# Substitutions in a minibinder against a spider dual specificity phosphatase

The starting design was an 81-residue helical minibinder that rested mainly through helices 1 and 4 on the loops of a dual specificity protein phosphatase from Entelegynae.

Target: MATQSPLDPLKELLQVIYETNPPTKPVIGYTWVPRFLEQPPVEMTKSLICGVDCDEVCPNVFVGDEGSARKKDFLQAVGITHVLNTAEGSNFGQVNTGTDFYADAGIKYLGFDLVDAPRTRIIDHFDQGVSFIDEGVSSGGKVLVHCLMGLSRSATFVAAYLMIKKNMKAKEALHTIRKQREVRPNDGFLVQLLQLQAKGLDK

Starting design: MSKREKLKEFLEIEADHLPEDDRLISKKFKKLLKELEKAIENGDFKKMLEILEEMIEHTKNSYFKKILVKMKKYIFEFINQ

Backbone model:
């Protein structure tokens, strides 16, 4: 059994990234109708999935990019009822949608204006974001959690959801997501997931 | 803050997503990443495009490629406005 140092928990999270091989091959790397669906819908055509990069990473929770978020016919075909935009805004690297954008599709919306940088305090938004994800799933719906590329900000919120609502440790949450999608939260977000975990231990 | 400065800040953030771990990247990729970071610091957008094109051609990893292609797209659009 290896002796743990003060940085071992972060090293263990990074190990998940280094050792997992999620389905990113040419066919599997853009699997938006995941193997959780044994028979994909007949109407799921190439035009419907064009420009979409989206995966179901745990039951009824999807992580995706800006293309997924903007393609309402795809979202309706999948049955998405809730969209969490973790990169809301009109600047570079942001996705400029909103409640009005989704109103005609009947999709509920929550947005956070977050920069994908280590110093961004993403943890301050976990309670609201996790509650929104949980509301969507508990109501019998499906939730898209997205940012620009679906790799860091959005994956971090889903990891927090798994930790808070499914009682997972950060390593287990990240591993669960990585089984389905090649996500890589920035190091500051990984540290903030460990901070979330530490709060749960002190209760 | 100018649009040029906002783009530069975005590109600096995106470059941080590219791995620096010697276990994950080749010596050539690491060299190109250092050249890219310098080009971003200098605001040399045409040089950035040259470097990004070389990184994309030599990268098999879909995660790195997604980042590089997005950076290239934003730079190309900015230059051609």
């Amino acid at each position: 059994m290896a002796t743990q140092s003060p940085l071992d928990p972060l090293k263990e999270l990074l190990q998940v990234i280094y050792e997992t091989n999620p389905p990113t091959k040419p066919v599997i790397g853009y699997t938006w109708v995941p193997r959780f669906l044994e028979q994909p819908p007949v109407e799921m055509t190439k035009s419907l999935i064009c420009g979409v990069d989206c995966d179901e990473v745990c039951p009824n929770v999807f992580v995706g990019d800006e293309g997924s978020a903007r393609k309402k016919d795809f979202l309706q075909a999948v049955g998405i009822t809730h969209v969490l935009n973790t990169a809301e805004g009109s600047n570079f690297g942001q996705v400029n949608t909103g409640t009005d954008f989704y109103a005609d599709a009947g999709i509920k919306y929550l947005g956070f204006d977050l920069v994908d940088a280590p110093r961004t305090r993403i943890i301050d938004h976990f309670d609201q974001g996790v509650s929104f994800i949980d509301e969507g799933v508990s109501s019998g719906g499906k939730v898209l959690v997205h940012c620009l590329m679906g790799l860091s900000r959005s994956a971090t919120f889903v990891a927090a959801y798994l930790m808070i609502k499914k009682n997972m440790k950060a390593k287990e949450a990240l591993h669960t997501i990585r089984k389905q999608r090649e996500v890589r939260p920035n190091d500051g977000f990984l540290v903030q997931l460990l901070q979330l975990q530490a709060k749960g231990l002190d209760k | 803050m100018s649009k040029r400065e906002k783009l530069k800040e975005f590109l600096e953030i995106e470059a941080d997503h590219l791995p620096e771990d010697d276990r994950l990247i080749s010596k050539k990729f690491k060299k190109l990443l250092k050249e890219l970071e310098k080009a971003i610091e200098n605001g040399d957008f045409k040089k950035m495009l040259e470097i990004l094109e070389e990184m994309i051609e030599h990268t098999k990893n879909s995660y790195f490629k997604k980042i590089l292609v997005k950076m290239k797209k934003y730079i190309f659009e900015f230059i051609n406005q």

Helix 1 ran from target F92 past D116 to Y18, which the following loop also touched. Helix 4 stretched from target E182 across L151, M149 and L148 back to F92.

All structures and outcomes here were computed, and none was tested experimentally. Each candidate was built on the baseline, the best design so far. Substituted residues belong to the binder, and their contact partners to the target.

## E14D, S62D, Y74F

E14 lay near the like-charged D116, S62 hydrogen-bonded to E182, and Y74 packed on F92. The candidate was predicted to diminish binding sharply. No reliable pose emerged, though an aspartate facing E182 may have been repelled.

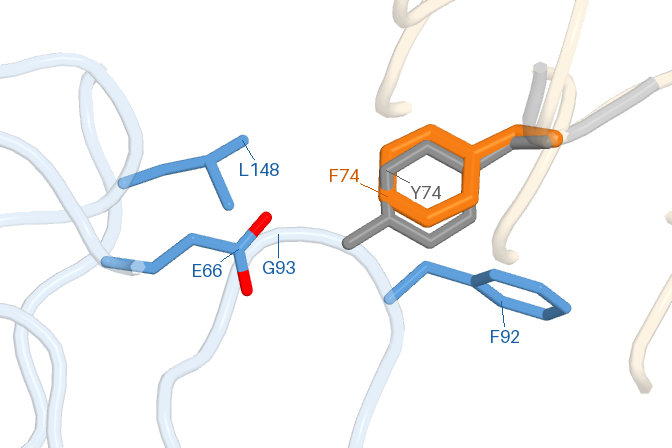
Y74F on the baseline pose, old side chain gray and new orange, with target F92, G93 and L148 in blue. Here and below, any dashes link polar atoms that lie close in one sampled model; the discussion ignores those that don't recur across predictions.

## K3H, F10Y, H17R, D21E

K3 touched F92, and F10 lay against F92, G93 and L148. H17 and D21 hydrogen-bonded to D116 and Y18, respectively. Predicted affinity was far lower. Without a dependable pose, the cause remained unclear.

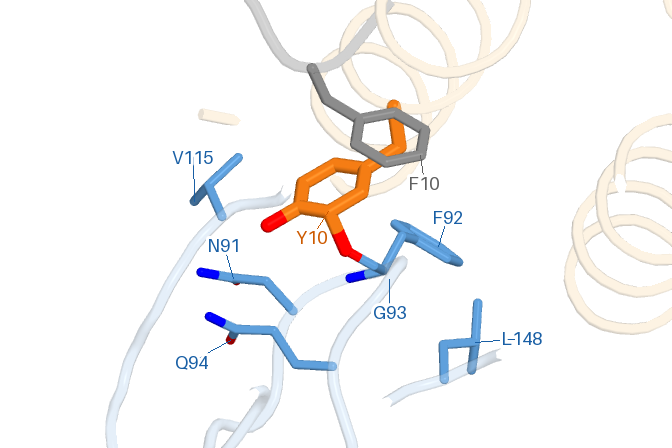
F10Y beside target F92, G93 and L148.

## K3E, E20Q, K70Q

K3 rested on F92, E20 had no steady partner, and K70 paired with target E66 while packing on L148 and M149. This candidate far outperformed the start in silico and became the baseline.

Q70 gave up the salt bridge but kept the packing. E3 grazed F92, and Q20 brushed R184, N186 and D187. Binder Y74 gained contact with L148 and a hydrogen bond to the G93 backbone. Neutral glutamines may have suited the hydrophobic patch and acidic D187 better, though no substitution was tested alone.

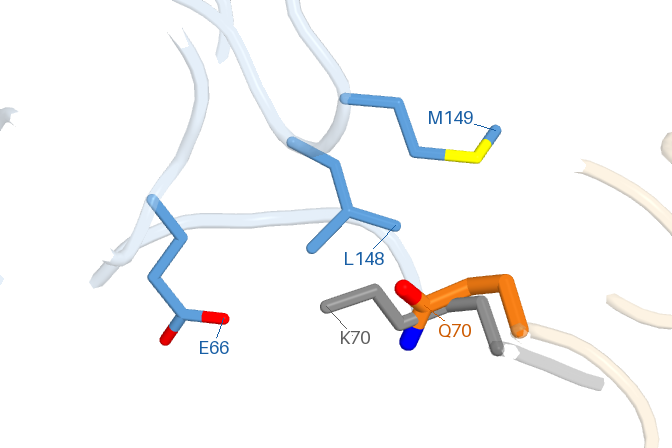
K70Q with target E66, L148 and M149.

## E3V, L7Y, R23F

E3 and L7 bordered F92, while R23 leaned on Y18. Predicted affinity fell steeply, and the model could not place the binder confidently. Tyrosine may have crowded F92.

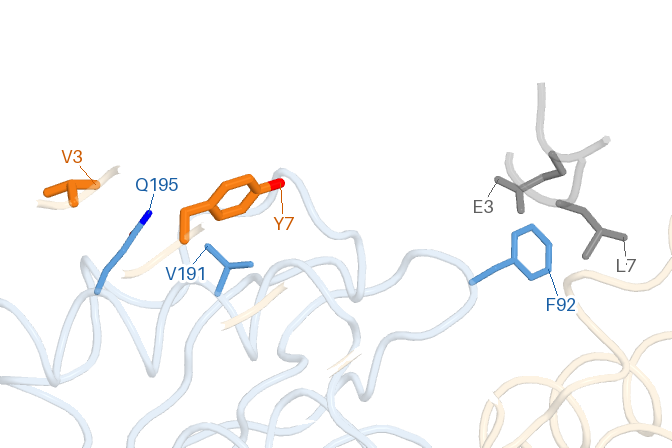
L7Y and E3V on the baseline pose, near target F92.

## F10M, D21E, K66L

F10 covered F92, G93 and L148, and D21 grazed Y18. K66 touched L151 and formed a salt bridge with D53, near the like-charged R181. The candidate underperformed badly in silico, with no reliable pose. Losing the aromatic ring or the positive charge could have contributed.

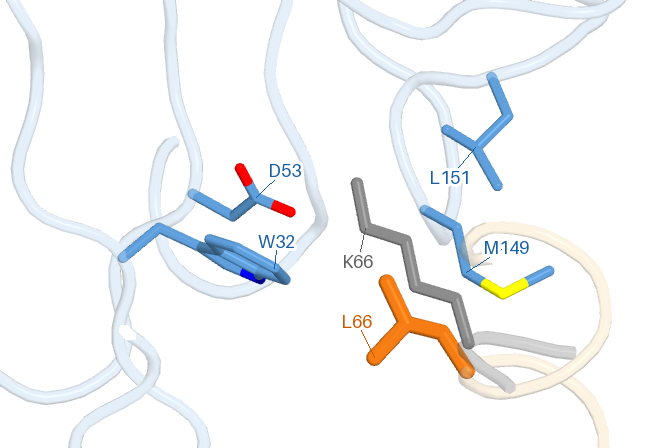
K66L on the baseline pose, with target D53 and L151.

## H17N, L49K, V69T, I75V

H17 packed on D116 and hydrogen-bonded to its side chain and backbone. The other three residues had no steady target contact. The substitutions were predicted to boost binding and were carried forward.

N17 kept just the backbone bond, while binder P19 gained contact with R184 and binder I67 with L151. The other new residues stayed off the target, so a subtle reseating may explain the gain.

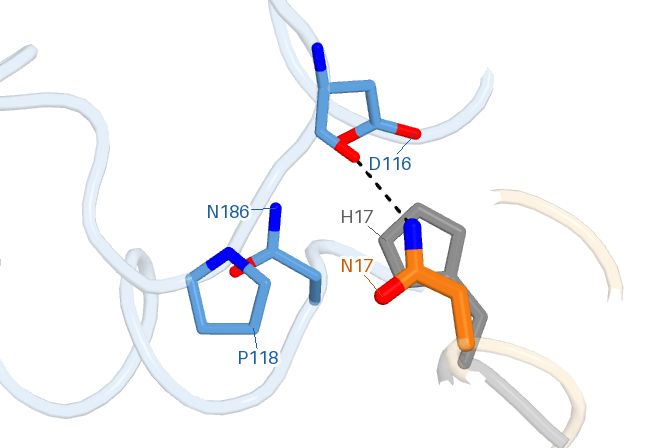
H17N beside target D116.

## L24W, K66I, Q70L, Y74W

L24 touched Y18, K66 paired with D53, Q70 lay on L148 and M149, and Y74 met F92 and G93. Predicted affinity was much lower, and the pose was unresolved. The tryptophans may have been too bulky, and isoleucine could not pair with D53.

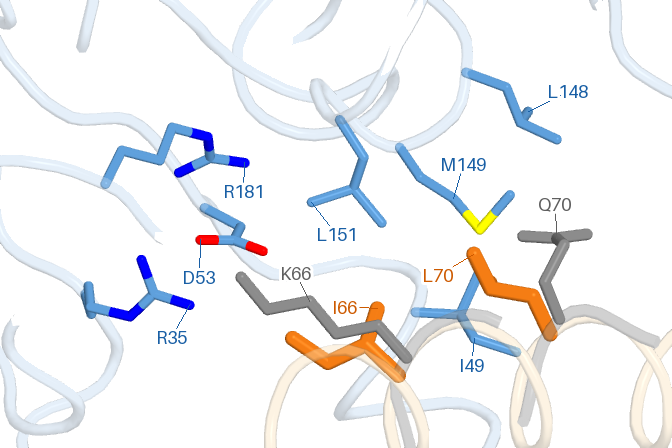
K66I and Q70L on the baseline pose, with target D53, L148 and M149.

## E14I, N61Q, S62T, K73R

E14 sat near D116, N61 and S62 hydrogen-bonded to E182, and K73 lacked a steady partner. The candidate fell far behind in silico. Its placement was uncertain, but even conservative changes could have misaligned the bonds to E182.

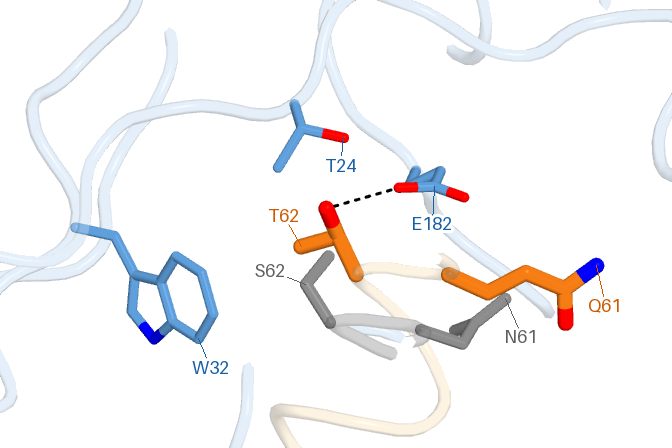
S62T and N61Q near target E182.

## L7I, E14D, Q70F, Y74L

L7 and Y74 flanked F92, E14 neighbored D116, and Q70 covered L148 and M149. These substitutions were predicted to diminish binding greatly. No trustworthy pose formed, perhaps because several adjacent packing surfaces changed shape together.

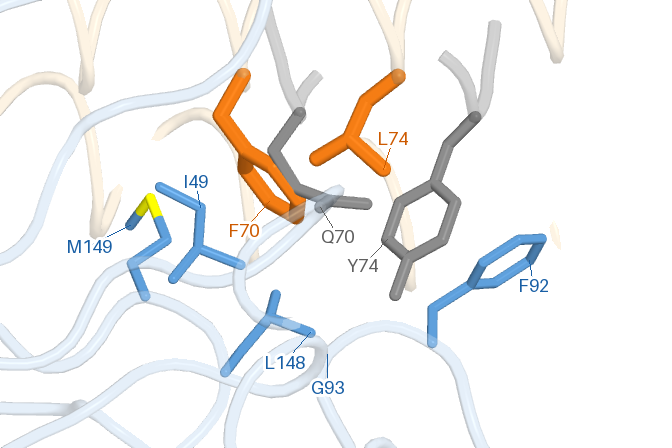
Y74L and Q70F near target F92, L148 and M149.

## P19R, R23H, H58E

P19 touched R184, R23 packed on Y18, and H58 had no steady contact. Predicted affinity was higher, making this candidate the baseline.

H23 stayed on Y18, while R19 and E58 had no steady partners. Binder N17 gained a bond to the D116 side chain, and binder Q20 settled onto R184 and N186, although the N61 bond to E182 and I67 contact with L151 disappeared. Removing proline may have let the end of helix 1 fit better.

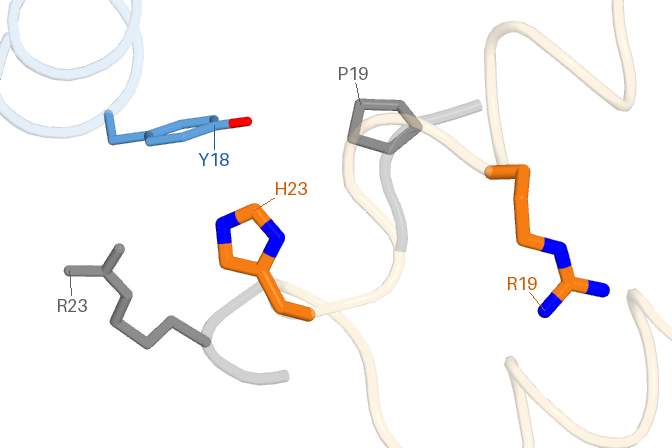
R23H and P19R with target Y18, the old binder laid onto the new pose.

## E3W, F10L, D21Y

E3 touched F92, and F10 spanned F92, G93 and L148. D21 now hydrogen-bonded to Y18 and formed a salt bridge with R184. The candidate underperformed by a wide margin in silico.

W3 still met F92, but L10 missed L148 and Y21 merely packed on R184. Binder L24 also left Y18. The lost polar anchor and thinner packing probably both mattered.

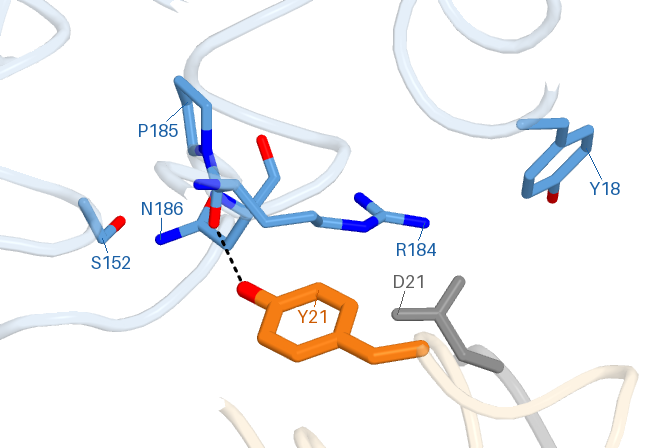
D21Y with target Y18 and R184.

## Q20N, K66R, Q70D

Q20 lay along R184, N186 and D187, bonding to the D187 backbone. K66 paired with D53 and touched W32 and L151, while Q70 covered L148 and M149. Predicted affinity was far lower.

N20 only brushed Y18 and R184, D70 lost L148, and binder Y74 lost its G93 bond and L148 contact. R66 kept the salt bridge but approached the positive K25. The shortened side chains at 20 and 70 probably lacked reach.

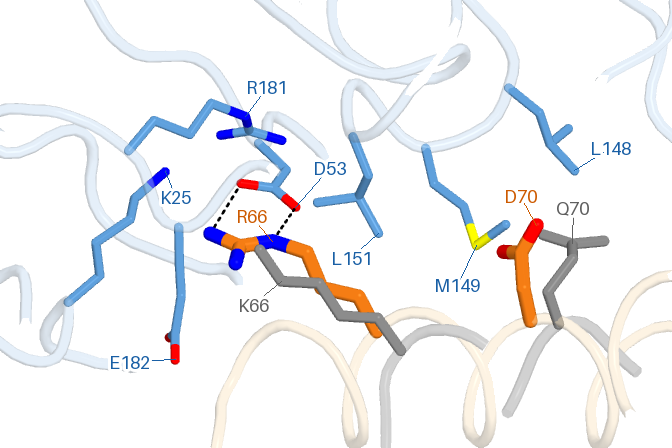
K66R and Q70D with target K25, D53, L148 and M149.

## E3R, N17K, I25M, Y74P

E3 touched F92, N17 bonded to D116, and I25 had no steady partner. Y74 packed on F92 and L148 and bonded to G93. Predicted affinity was essentially unchanged, and the baseline stayed.

R3 and P74 both touched F92, M25 stayed off the target, and K17 formed a salt bridge with D116. That pairing may have offset the lost tyrosine contacts.

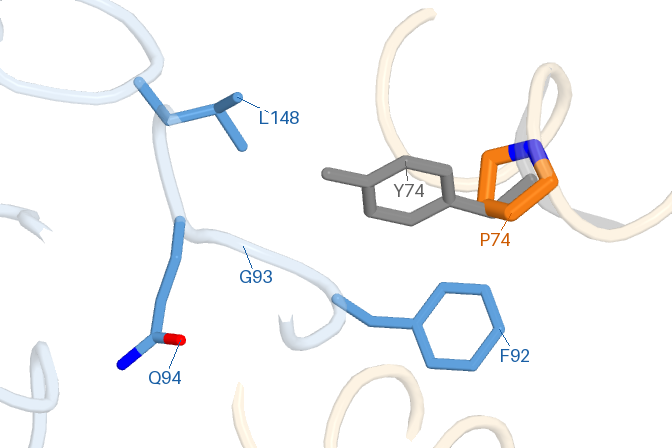
Y74P with target F92, G93 and L148.

## F10Y, D21Y, Y63K, K66H

F10 reached F92, G93 and L148, and D21 held Y18 and R184. Y63 packed on L151, E182 and R184, while K66 paired with D53. The candidate was predicted to diminish binding.

Y10 lost L148, and Y21 kept only packing on R184. K63 took over the D53 salt bridge as H66 shifted toward Y30, W32, D65 and M149. This apparently could not compensate for the losses, which included binder S62's bond to E182.

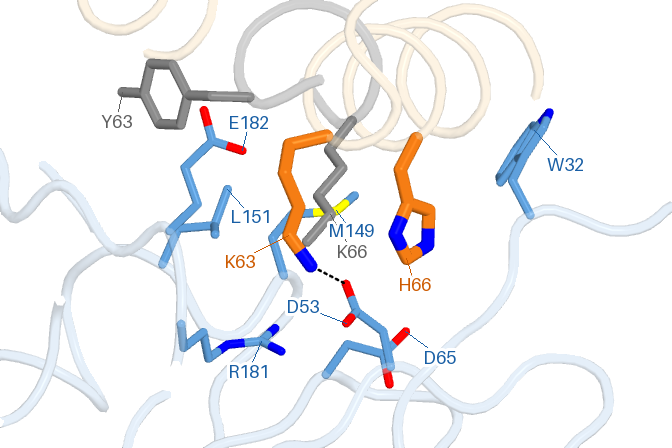
K66H and Y63K with target W32, D53 and E182.

## E14D, D21Q, Q70N

E14 was close to D116, D21 linked Y18 and R184, and Q70 rested on L148 and M149. The candidate underperformed in silico.

D14 drew clear of D116, Q21 hydrogen-bonded to R184 but left Y18, and both N70 and binder F10 lost L148. Any relief from repulsion was probably outweighed by the missing salt bridge and packing.

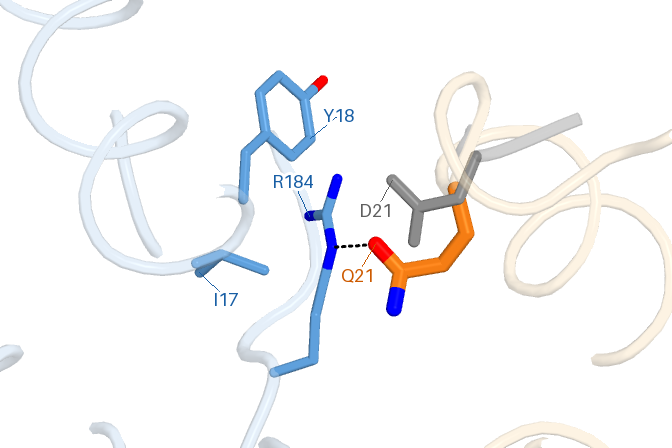
D21Q with target Y18 and R184.

## L7A, E14F, Y63L, K66N

L7 touched F92, E14 neighbored D116, Y63 lay across L151, E182 and R184, and K66 paired with D53. Predicted affinity dropped heavily, leaving no credible pose. Smaller residues at 7, 63 and 66 may have stripped away too much contact.

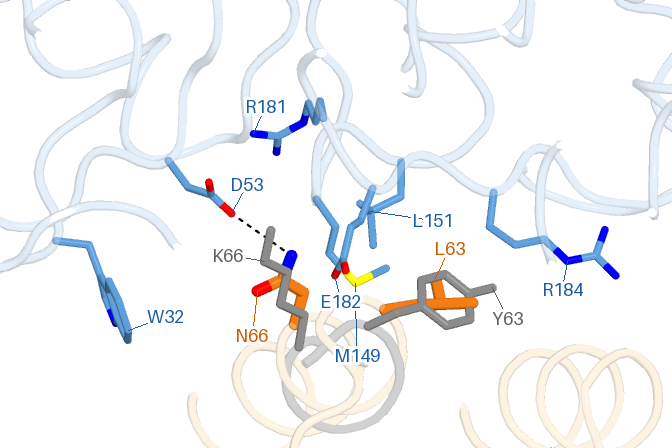
K66N and Y63L with target D53, L151 and E182.

## L7P, K66Q, Y74F

L7 met F92, K66 engaged W32, D53 and L151, and Y74 contacted F92, G93 and L148. Predicted affinity was lower.

P7 and F74 touched only F92, and Q66 only L151. Losing the D53 salt bridge was a plausible cause, as was proline straining helix 1.

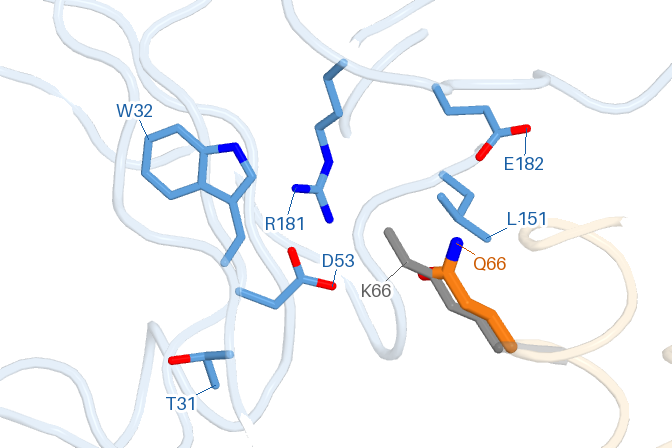
K66Q with target W32, D53 and L151.

## The final design

The best design carried K3E, H17N, P19R, E20Q, R23H, L49K, H58E, V69T, K70Q and I75V. It far outperformed the start in silico, with a confidently predicted interface.

Final design: MSEREKLKEFLEIEADNLRQDDHLISKKFKKLLKELEKAIENGDFKKMKEILEEMIEETKNSYFKKILTQMKKYVFEFINQ

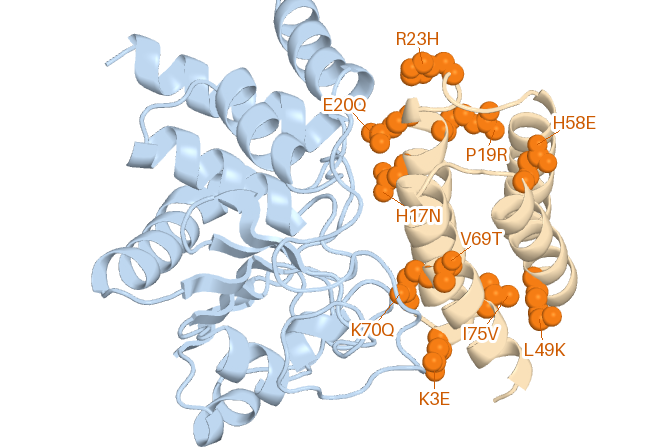
The final complex, target pale blue and binder pale orange, with side chains that differ from the start as orange spheres.

## What this target wants

Substitutions always came in groups, so these preferences are inferences. The predictions favor hydrophobic packing around target F92 and L148, supplied by binder L7 and F10, with a neutral glutamine at 70 long enough to cover both L148 and M149. Binder Y74 added contacts here but was replaceable in one candidate, and position 3 accepted either charge.

Around that patch, the predictions favor matched polar partners. These are asparagine or possibly lysine at 17 for target D116, glutamine at 20 for the D187 backbone, and aspartate at 21 for Y18 and R184. On helix 4, they favor serine at 62 for target E182, tyrosine at 63 across L151 and R184, and lysine at 66 for D53.

They argue against shortening the glutamines, replacing binder F10 or D21, or removing the positive charge facing target D53. Even binder E14 seems best left alone, since every candidate that changed it had lower predicted affinity despite its apparent repulsion with target D116.